Client: My target is the quinol monooxygenase YgiN from Bacteroidota. The site is a mostly helical surface with an adjoining strand and loop.

Target sequence: MIYVIAKSVAKTDKIDETKKAMTALLEPTHSEDGCIQYDLHQDQDKPEIFFFYERWESREILDKHLKSDHLKIWSDQQKELLAEPMEVIFLDKVDSRMQT

Starting nanobody: EVQLLESGGGEVQPGGSLRLSCAASGFTSGPAFMSWYRQAPGKQREWVSVIDEGGRAAYAESVKGRFTISRDNAKNTLYLQMSSLRAEDTAVYYCTSYVPVEGTRGDLEKYWGQGTLVTVKP

Modelled complex:
């Protein structure tokens, strides 16, 4: 299981356009084999800030996602839409059931 | 009121072609993007393709290279050109549109058509 948080900061004049572009990724990404979770959130106080919460079955599956047509489209849009490069964070799950 | 009406479904031999259309009406502003879905008998509905306002498109792996999505923004019409059809393409095909919600910061509302049946003979 691969856990990812991806942070995006839109240019202040591109917030709505960025939200539309990122929303268009949801259905194609959910249709990918081995996509477990792909959720888009917007910061409540800083509307330019967005997060993807992602879970993938394996690194190989994540790498296939990164080469998909919909991700290539998003990658090409990022320079126009984002104020800075995306920050991608790989996570380990801290299991609350590790009592034994 | 937003309405989506699919047409162009029918019966075809394997290797054949069909062109689906979706006429959209009732928008105050045009859709941010439009999609095709399909549902085979006894199966879950699955995403097929999406196209944005600029004509950039993505496809499900199972249809890539065989299907082409396009839109005519002046007519508010979405198309799906299907070629090299296979028995597994038999399904009801649904049009969807994501429309900006006025007075929001880019929120989108999703609308569905009623579907058009495509049958590829075994």
């Amino acid at each position: 299981m691969i856990y990812v948080i991806a942070k995006s900061v839109a240019k202040t004049d591109k917030i709505d356009e960025t939200k539309k572009a990122m929303t268009a990724l949801l259905e194609p990404t959910h249709s990918e084999d081995g996509c477990i979770q792909y959720d888009l959130h917007q910061d409540q106080d800083k509307p330019e800030i967005f997060f993807f919460y992602e879970r993938w079955e394996s690194r190989e599956i994540l790498d296939k996602h990164l080469k998909s047509d919909h991700l290539k489209i998003w990658s090409d849009q990022q320079k126009e839409l984002l104020a800075e490069p995306m920050e991608v964070i790989f996570l380990d799950k801290v299991d609350s059931r590790m009592q034994t | 009121e937003v309405q989506l009406l699919e047409s162009g479904g029918g019966e075809v031999q394997p290797g054949g072609s069909l062109r689906l259309s979706c006429a959209a009406s009732g928008f105050t502003s045009g859709p941010a993007f439009m999609s095709w879905y399909r549902q085979a008998p006894g199966k879950q509905r699955e995403w097929v393709s999406v196209i944005d306002e600029g004509g950039r498109a993505a496809y499900a792996e199972s249809v890539k290279g065989r299907f082409t999505i396009s839109r005519d923004n002046a007519k508010n019409t979405l198309y799906l050109q299907m070629s090299s059809l296979r028995a597994e393409d038999t399904a009801v095909y649904y049009c969807t549109s994501y429309v900006p919600v006025e007075g929001t910061r880019g929120d989108l509302e999703k609308y569905w058509g009623q579907g058009t049946l495509v049958t590829v003979k075994p």

Consultant: Numbering runs sequentially along each chain, with no antibody scheme. All structures and binding outcomes here are computed rather than measured. We compare each candidate with the baseline, the best design so far.

Client: Binder Phe33 in CDR1 rests against target Thr23 and Ala24. Would Phe33 to Pro improve our design?

Consultant: No, it is a large predicted setback. No reliable binding pose emerges, so contacts cannot explain why.

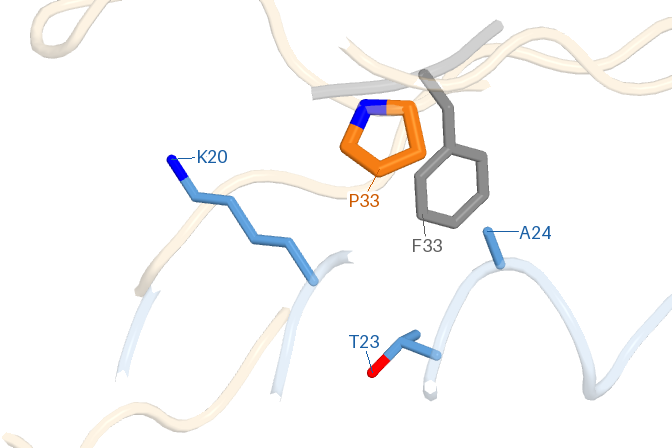
Binder Phe33 (gray) to Pro (orange), with target Lys20, Thr23 and Ala24 (blue). Here and below, any dashes link polar atoms that lie close in one sampled model; some don't hold up in repeat predictions, and the text doesn't count them.

Client: At that same contact, how does binding shift with Phe33 to Tyr?

Consultant: Predicted binding shifts sharply downward, and the pose is uncertain. The added hydroxyl may be hard to accommodate.

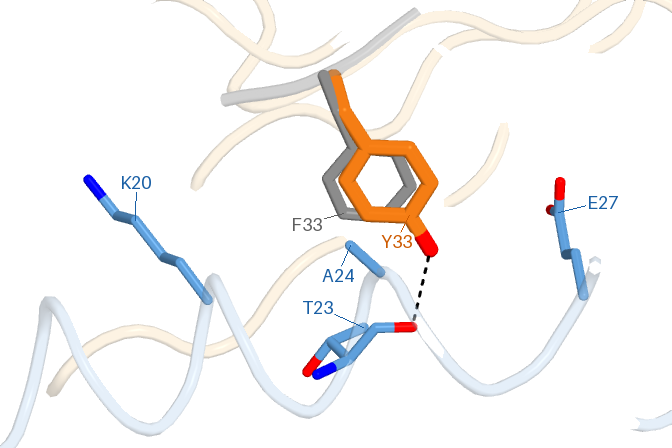
Phe33 to Tyr, with target Lys20, Thr23, Ala24 and Glu27.

Client: Asp107 in CDR3 forms a salt bridge with target Lys19. Does Asp107 to Tyr make a stronger or weaker binder?

Consultant: Much weaker in the prediction, with no convincing placement. A bulky neutral ring probably replaces that charge poorly.

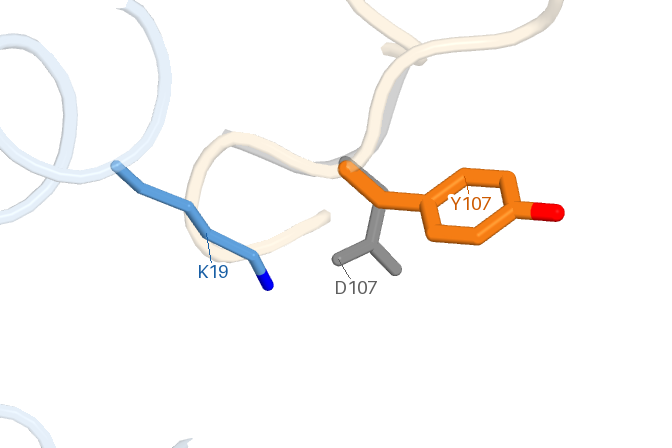
Asp107 to Tyr, with target Lys19.

Client: Leu108 in CDR3 lies against target Lys20 and Thr23. How would Leu108 to Thr change the interaction?

Consultant: It is expected to weaken it greatly, leaving no dependable pose. Shorter, more polar threonine probably cannot cover the same surface.

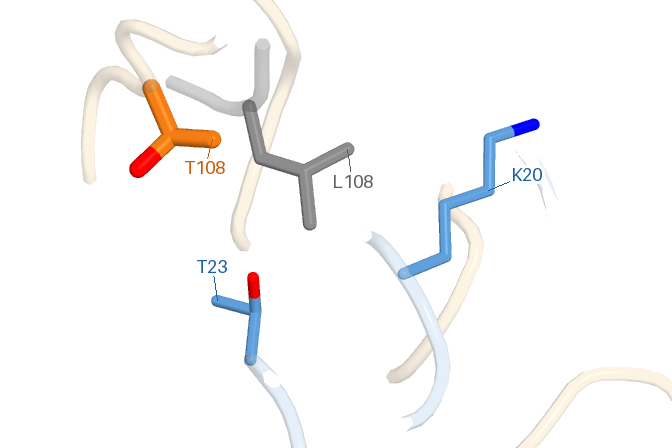
Leu108 to Thr, laid onto the baseline's pose, with target Lys20 and Thr23.

Client: Asp52 in CDR2 only grazes target Gln77. Does Asp52 to Ser compromise binding?

Consultant: Yes, predicted binding suffers. Serine makes no lasting target contact, perhaps because it is too short.

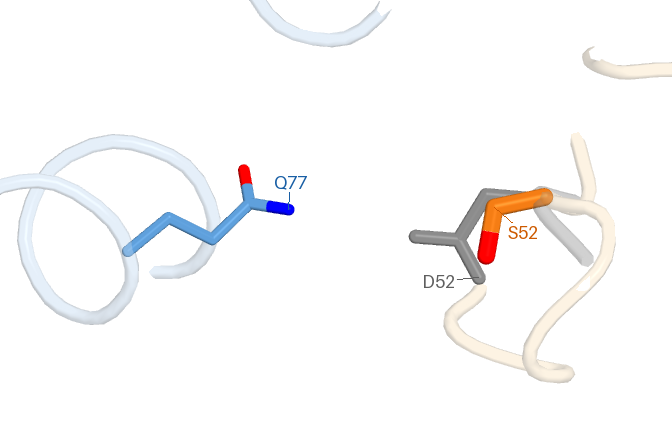
Asp52 to Ser, with target Gln77.

Client: Would Asp52 to Gln, at that same glancing contact, improve on the baseline?

Consultant: Yes, it is a predicted improvement and becomes the baseline. Gln52 meets target Ala24 and hydrogen-bonds to Gln77, probably thanks to its longer reach and amide group. Binder Arg105 also gains hydrogen bonds to target Gln42 and the Asp43 backbone.

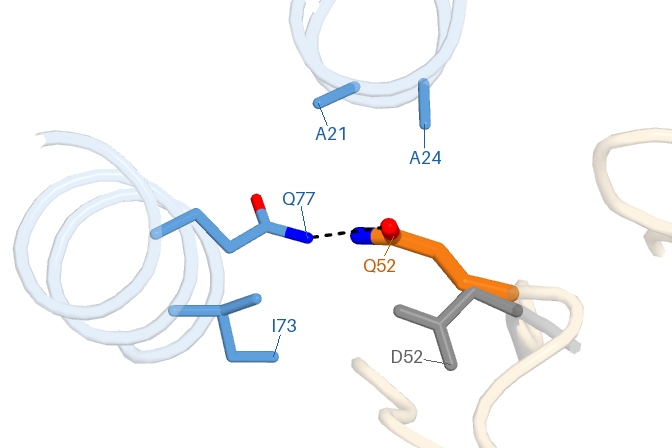
Asp52 to Gln, with target Ala21, Ala24, Ile73 and Gln77.

Client: Lys110 in CDR3 makes a salt bridge with target Glu27. How does binding shift with Lys110 to Asp?

Consultant: It shifts downward in the model. The bridge disappears, as does binder Arg105's hydrogen bond to target Gln42. A negative charge likely sits poorly near Glu27.

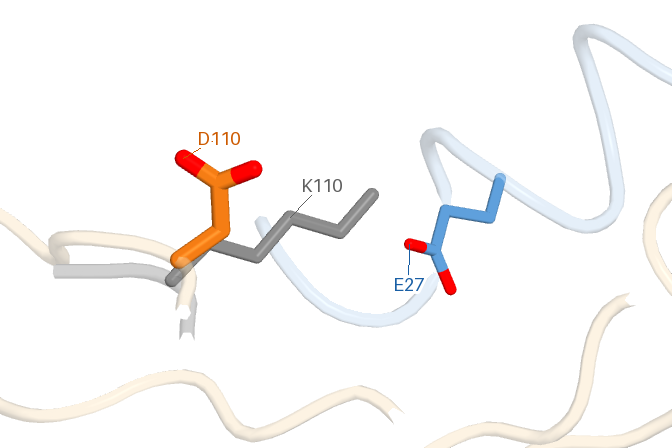
Lys110 to Asp, with target Glu27.

Client: Ala32 in CDR1 touches target Lys20. Is the Ala32 to Val candidate stronger or weaker?

Consultant: Weaker, by prediction. Valine still touches Lys20, but binder Arg105 loses its contacts with target Gln42 and Asp43. The extra bulk may nudge the binder out of position.

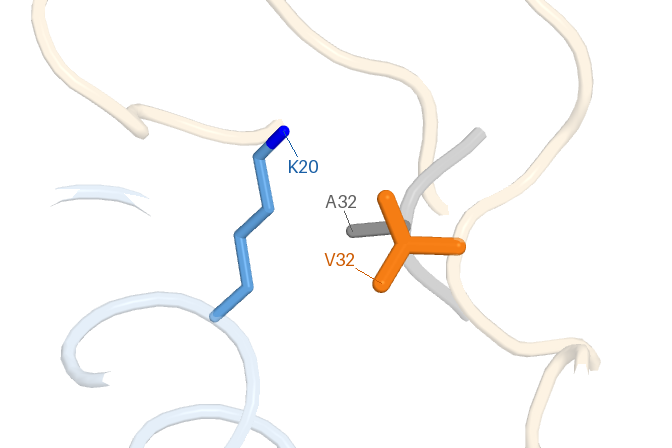
Ala32 to Val, with target Lys20.

Client: Returning to the salt bridge with target Lys19, how would binder Asp107 to Asn change the interaction?

Consultant: It is predicted to weaken it. Asparagine keeps a hydrogen bond to Lys19 and is similar in size, which suggests the charge itself matters.

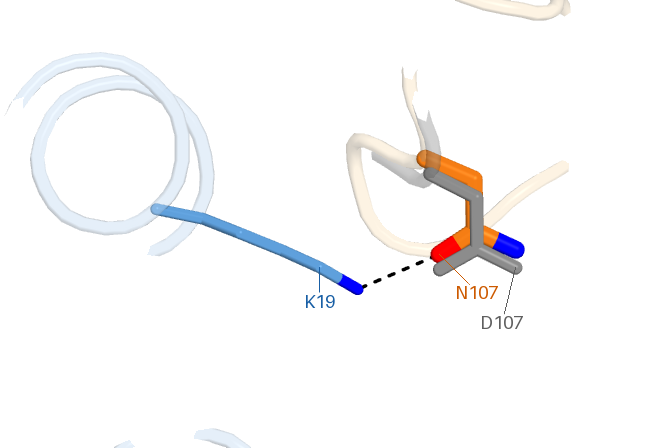
Asp107 to Asn, with target Lys19.

Client: With Gln52 in place, binder Phe33 still rests on target Thr23 and Ala24. Does Phe33 to Pro compromise binding on this baseline?

Consultant: No, it is a large predicted improvement and becomes the baseline. Pro33 sits against target Lys20 and Ala24. Binder Val50 reaches target Pro28, while binder Tyr98 trades its hydrogen bond to target Glu27 for contact with Thr23. Compact, rigid proline may let the surfaces settle closer. Only position 52 differs from the earlier proline candidate, so the benefit appears to depend on Gln52.

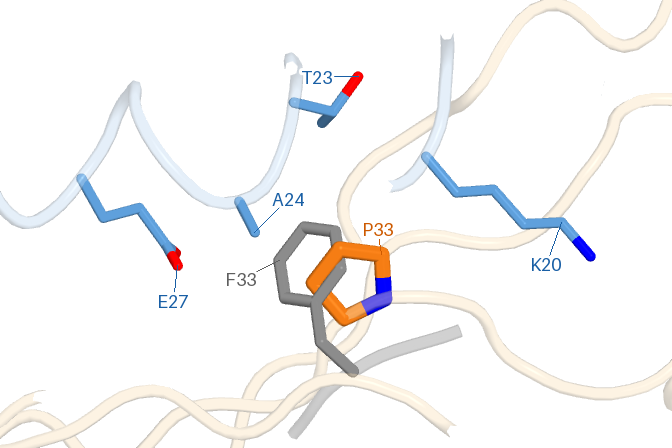
Phe33 to Pro, with target Lys20, Thr23, Ala24 and Glu27.

Client: Ser35 in CDR1 hydrogen-bonds to target Glu27. Would Ser35 to His improve our design?

Consultant: No, it is a major predicted setback. Histidine touches Glu27 without that bond, and although binder Tyr98 regains its own, binder Val50 leaves target Pro28. The ring probably crowds this spot.

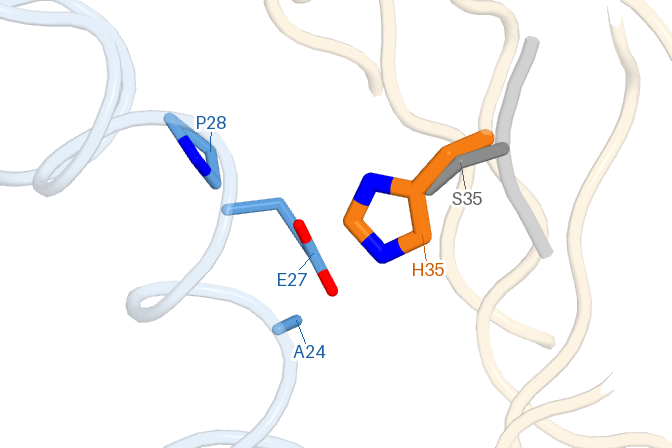
Ser35 to His, with target Ala24, Glu27 and Pro28.

Client: Gly106 in CDR3 just brushes target Lys19. How does binding shift with Gly106 to Trp?

Consultant: Steeply downward in the prediction, with no trustworthy pose. The loop may need glycine's small size or backbone freedom.

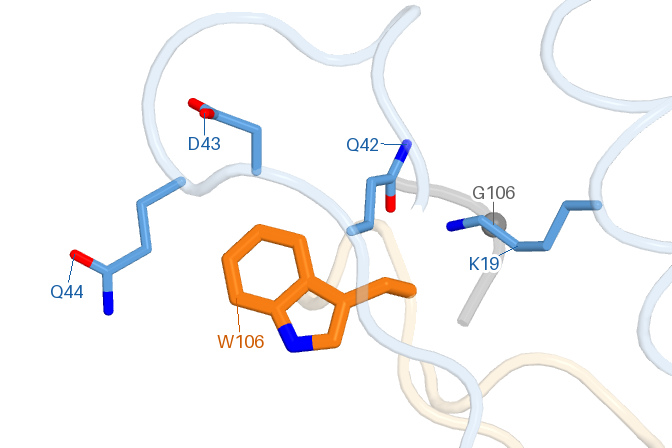
Gly106 to Trp, laid onto the baseline's pose, with target Lys19, Gln42, Asp43 and Gln44.

Client: Tyr98 in CDR3 leans on target Thr23. Would you call Tyr98 to Thr stronger or weaker?

Consultant: Far weaker, as modelled. Threonine scarcely reaches Thr23, binder Arg105 loses hydrogen bonds to target Lys19 and Gln42, and binder Leu108 leaves target Lys20. The aromatic ring may help brace CDR3.

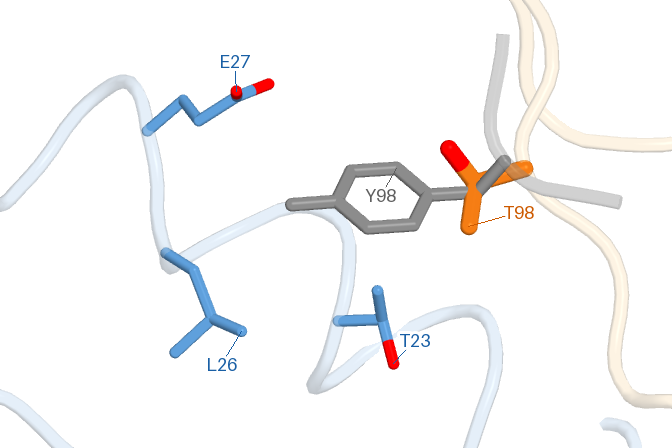
Tyr98 to Thr, with target Thr23, Leu26 and Glu27.

Client: Binder Pro33 contacts target Lys20 and Ala24. How would Pro33 to Leu change the interaction?

Consultant: It is expected to weaken it. Leucine touches target Thr23 and Ala24, as phenylalanine does, and binder Ala58 moves from target His70 to Pro28. A larger side chain here seems to change how the binder sits.

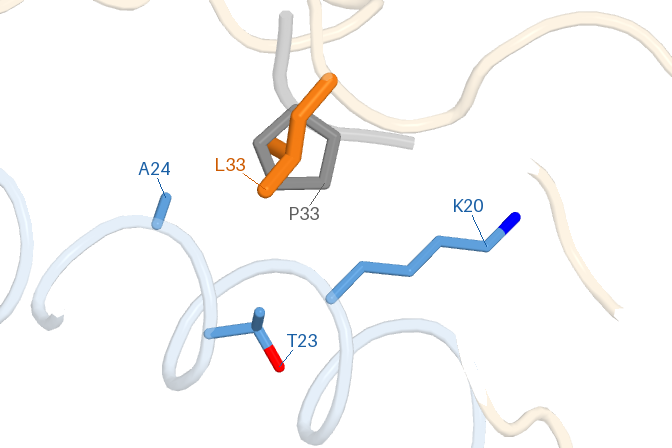
Pro33 to Leu, with target Lys20, Thr23 and Ala24.

Client: Binder Ala32 still meets target Lys20. Does Ala32 to Pro compromise binding?

Consultant: Yes, severely, according to the prediction. That contact fades, and binder Pro33 loses target Ala24. Consecutive prolines may force CDR1 into an unsuitable shape.

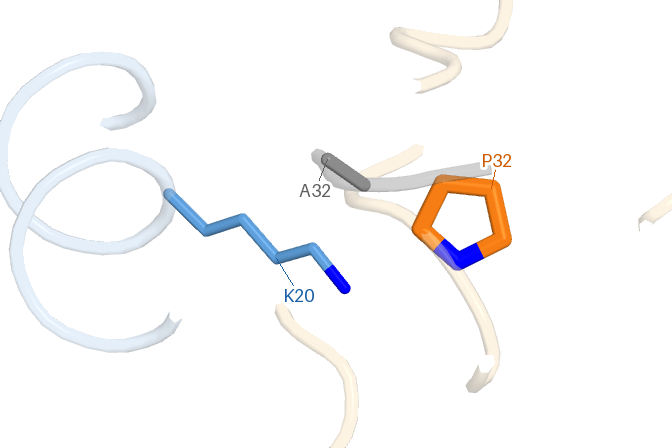
Ala32 to Pro, with target Lys20.

Client: Binder Gln52 touches target Ala24 and hydrogen-bonds to Gln77. Would Gln52 to Phe improve on the baseline?

Consultant: No, it is a large predicted setback. The ring contacts target Ala24, Leu25 and Ile73 but cannot make the hydrogen bond. Binder Val50 leaves target Pro28, and binder Arg56 trades target Gln77 for a salt bridge with Asp76. The new contacts apparently do not make up for those lost.

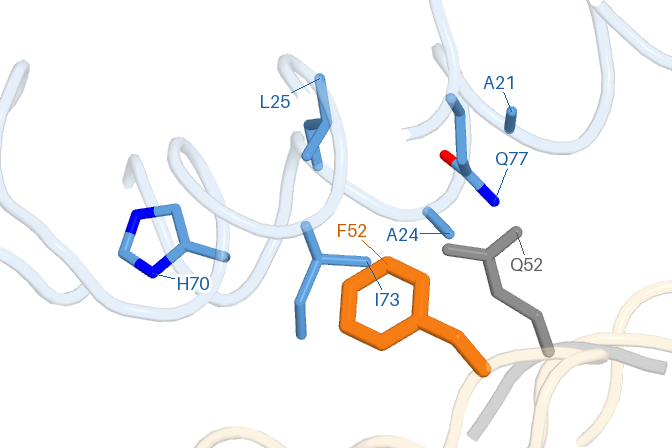
Gln52 to Phe, with target Ala24, Leu25, Ile73 and Gln77.

Client: Which candidate is best overall?

Consultant: The one carrying the substitutions Asp52 to Gln and Phe33 to Pro. It is predicted to bind far better than the start, with a confidently modelled interface.

Its sequence: EVQLLESGGGEVQPGGSLRLSCAASGFTSGPAPMSWYRQAPGKQREWVSVIQEGGRAAYAESVKGRFTISRDNAKNTLYLQMSSLRAEDTAVYYCTSYVPVEGTRGDLEKYWGQGTLVTVKP

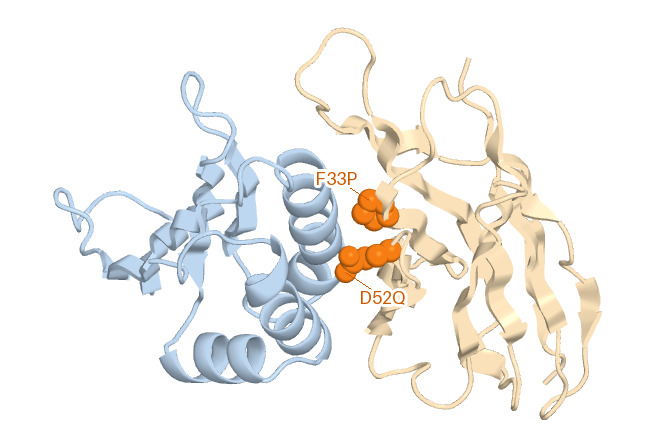
The final complex, with the target pale blue, the binder pale orange, and binder Pro33 and Gln52 side chains as orange spheres.

Client: What does this target want from a binder?

Consultant: The predictions favor compact Pro33 against target Lys20 and Ala24, paired with Gln52, which is long and polar enough to bond to target Gln77. They favor complementary charges too, with binder Asp107 facing target Lys19 and binder Lys110 facing target Glu27. Small side chains suit binder Ala32, Ser35 and Gly106, while larger Tyr98 and Leu108 cover target Thr23.

Binder Tyr37 and Trp47 around target Glu27, and binder Arg105 along target Gln42 to Gln44, also carry the modelled interface, though no substitution tests them.

In the binder, the predictions argue against removing those two charges, enlarging the small residues, shrinking Tyr98 or Leu108, placing a ring at position 52, or using Pro33 while Asp52 remains.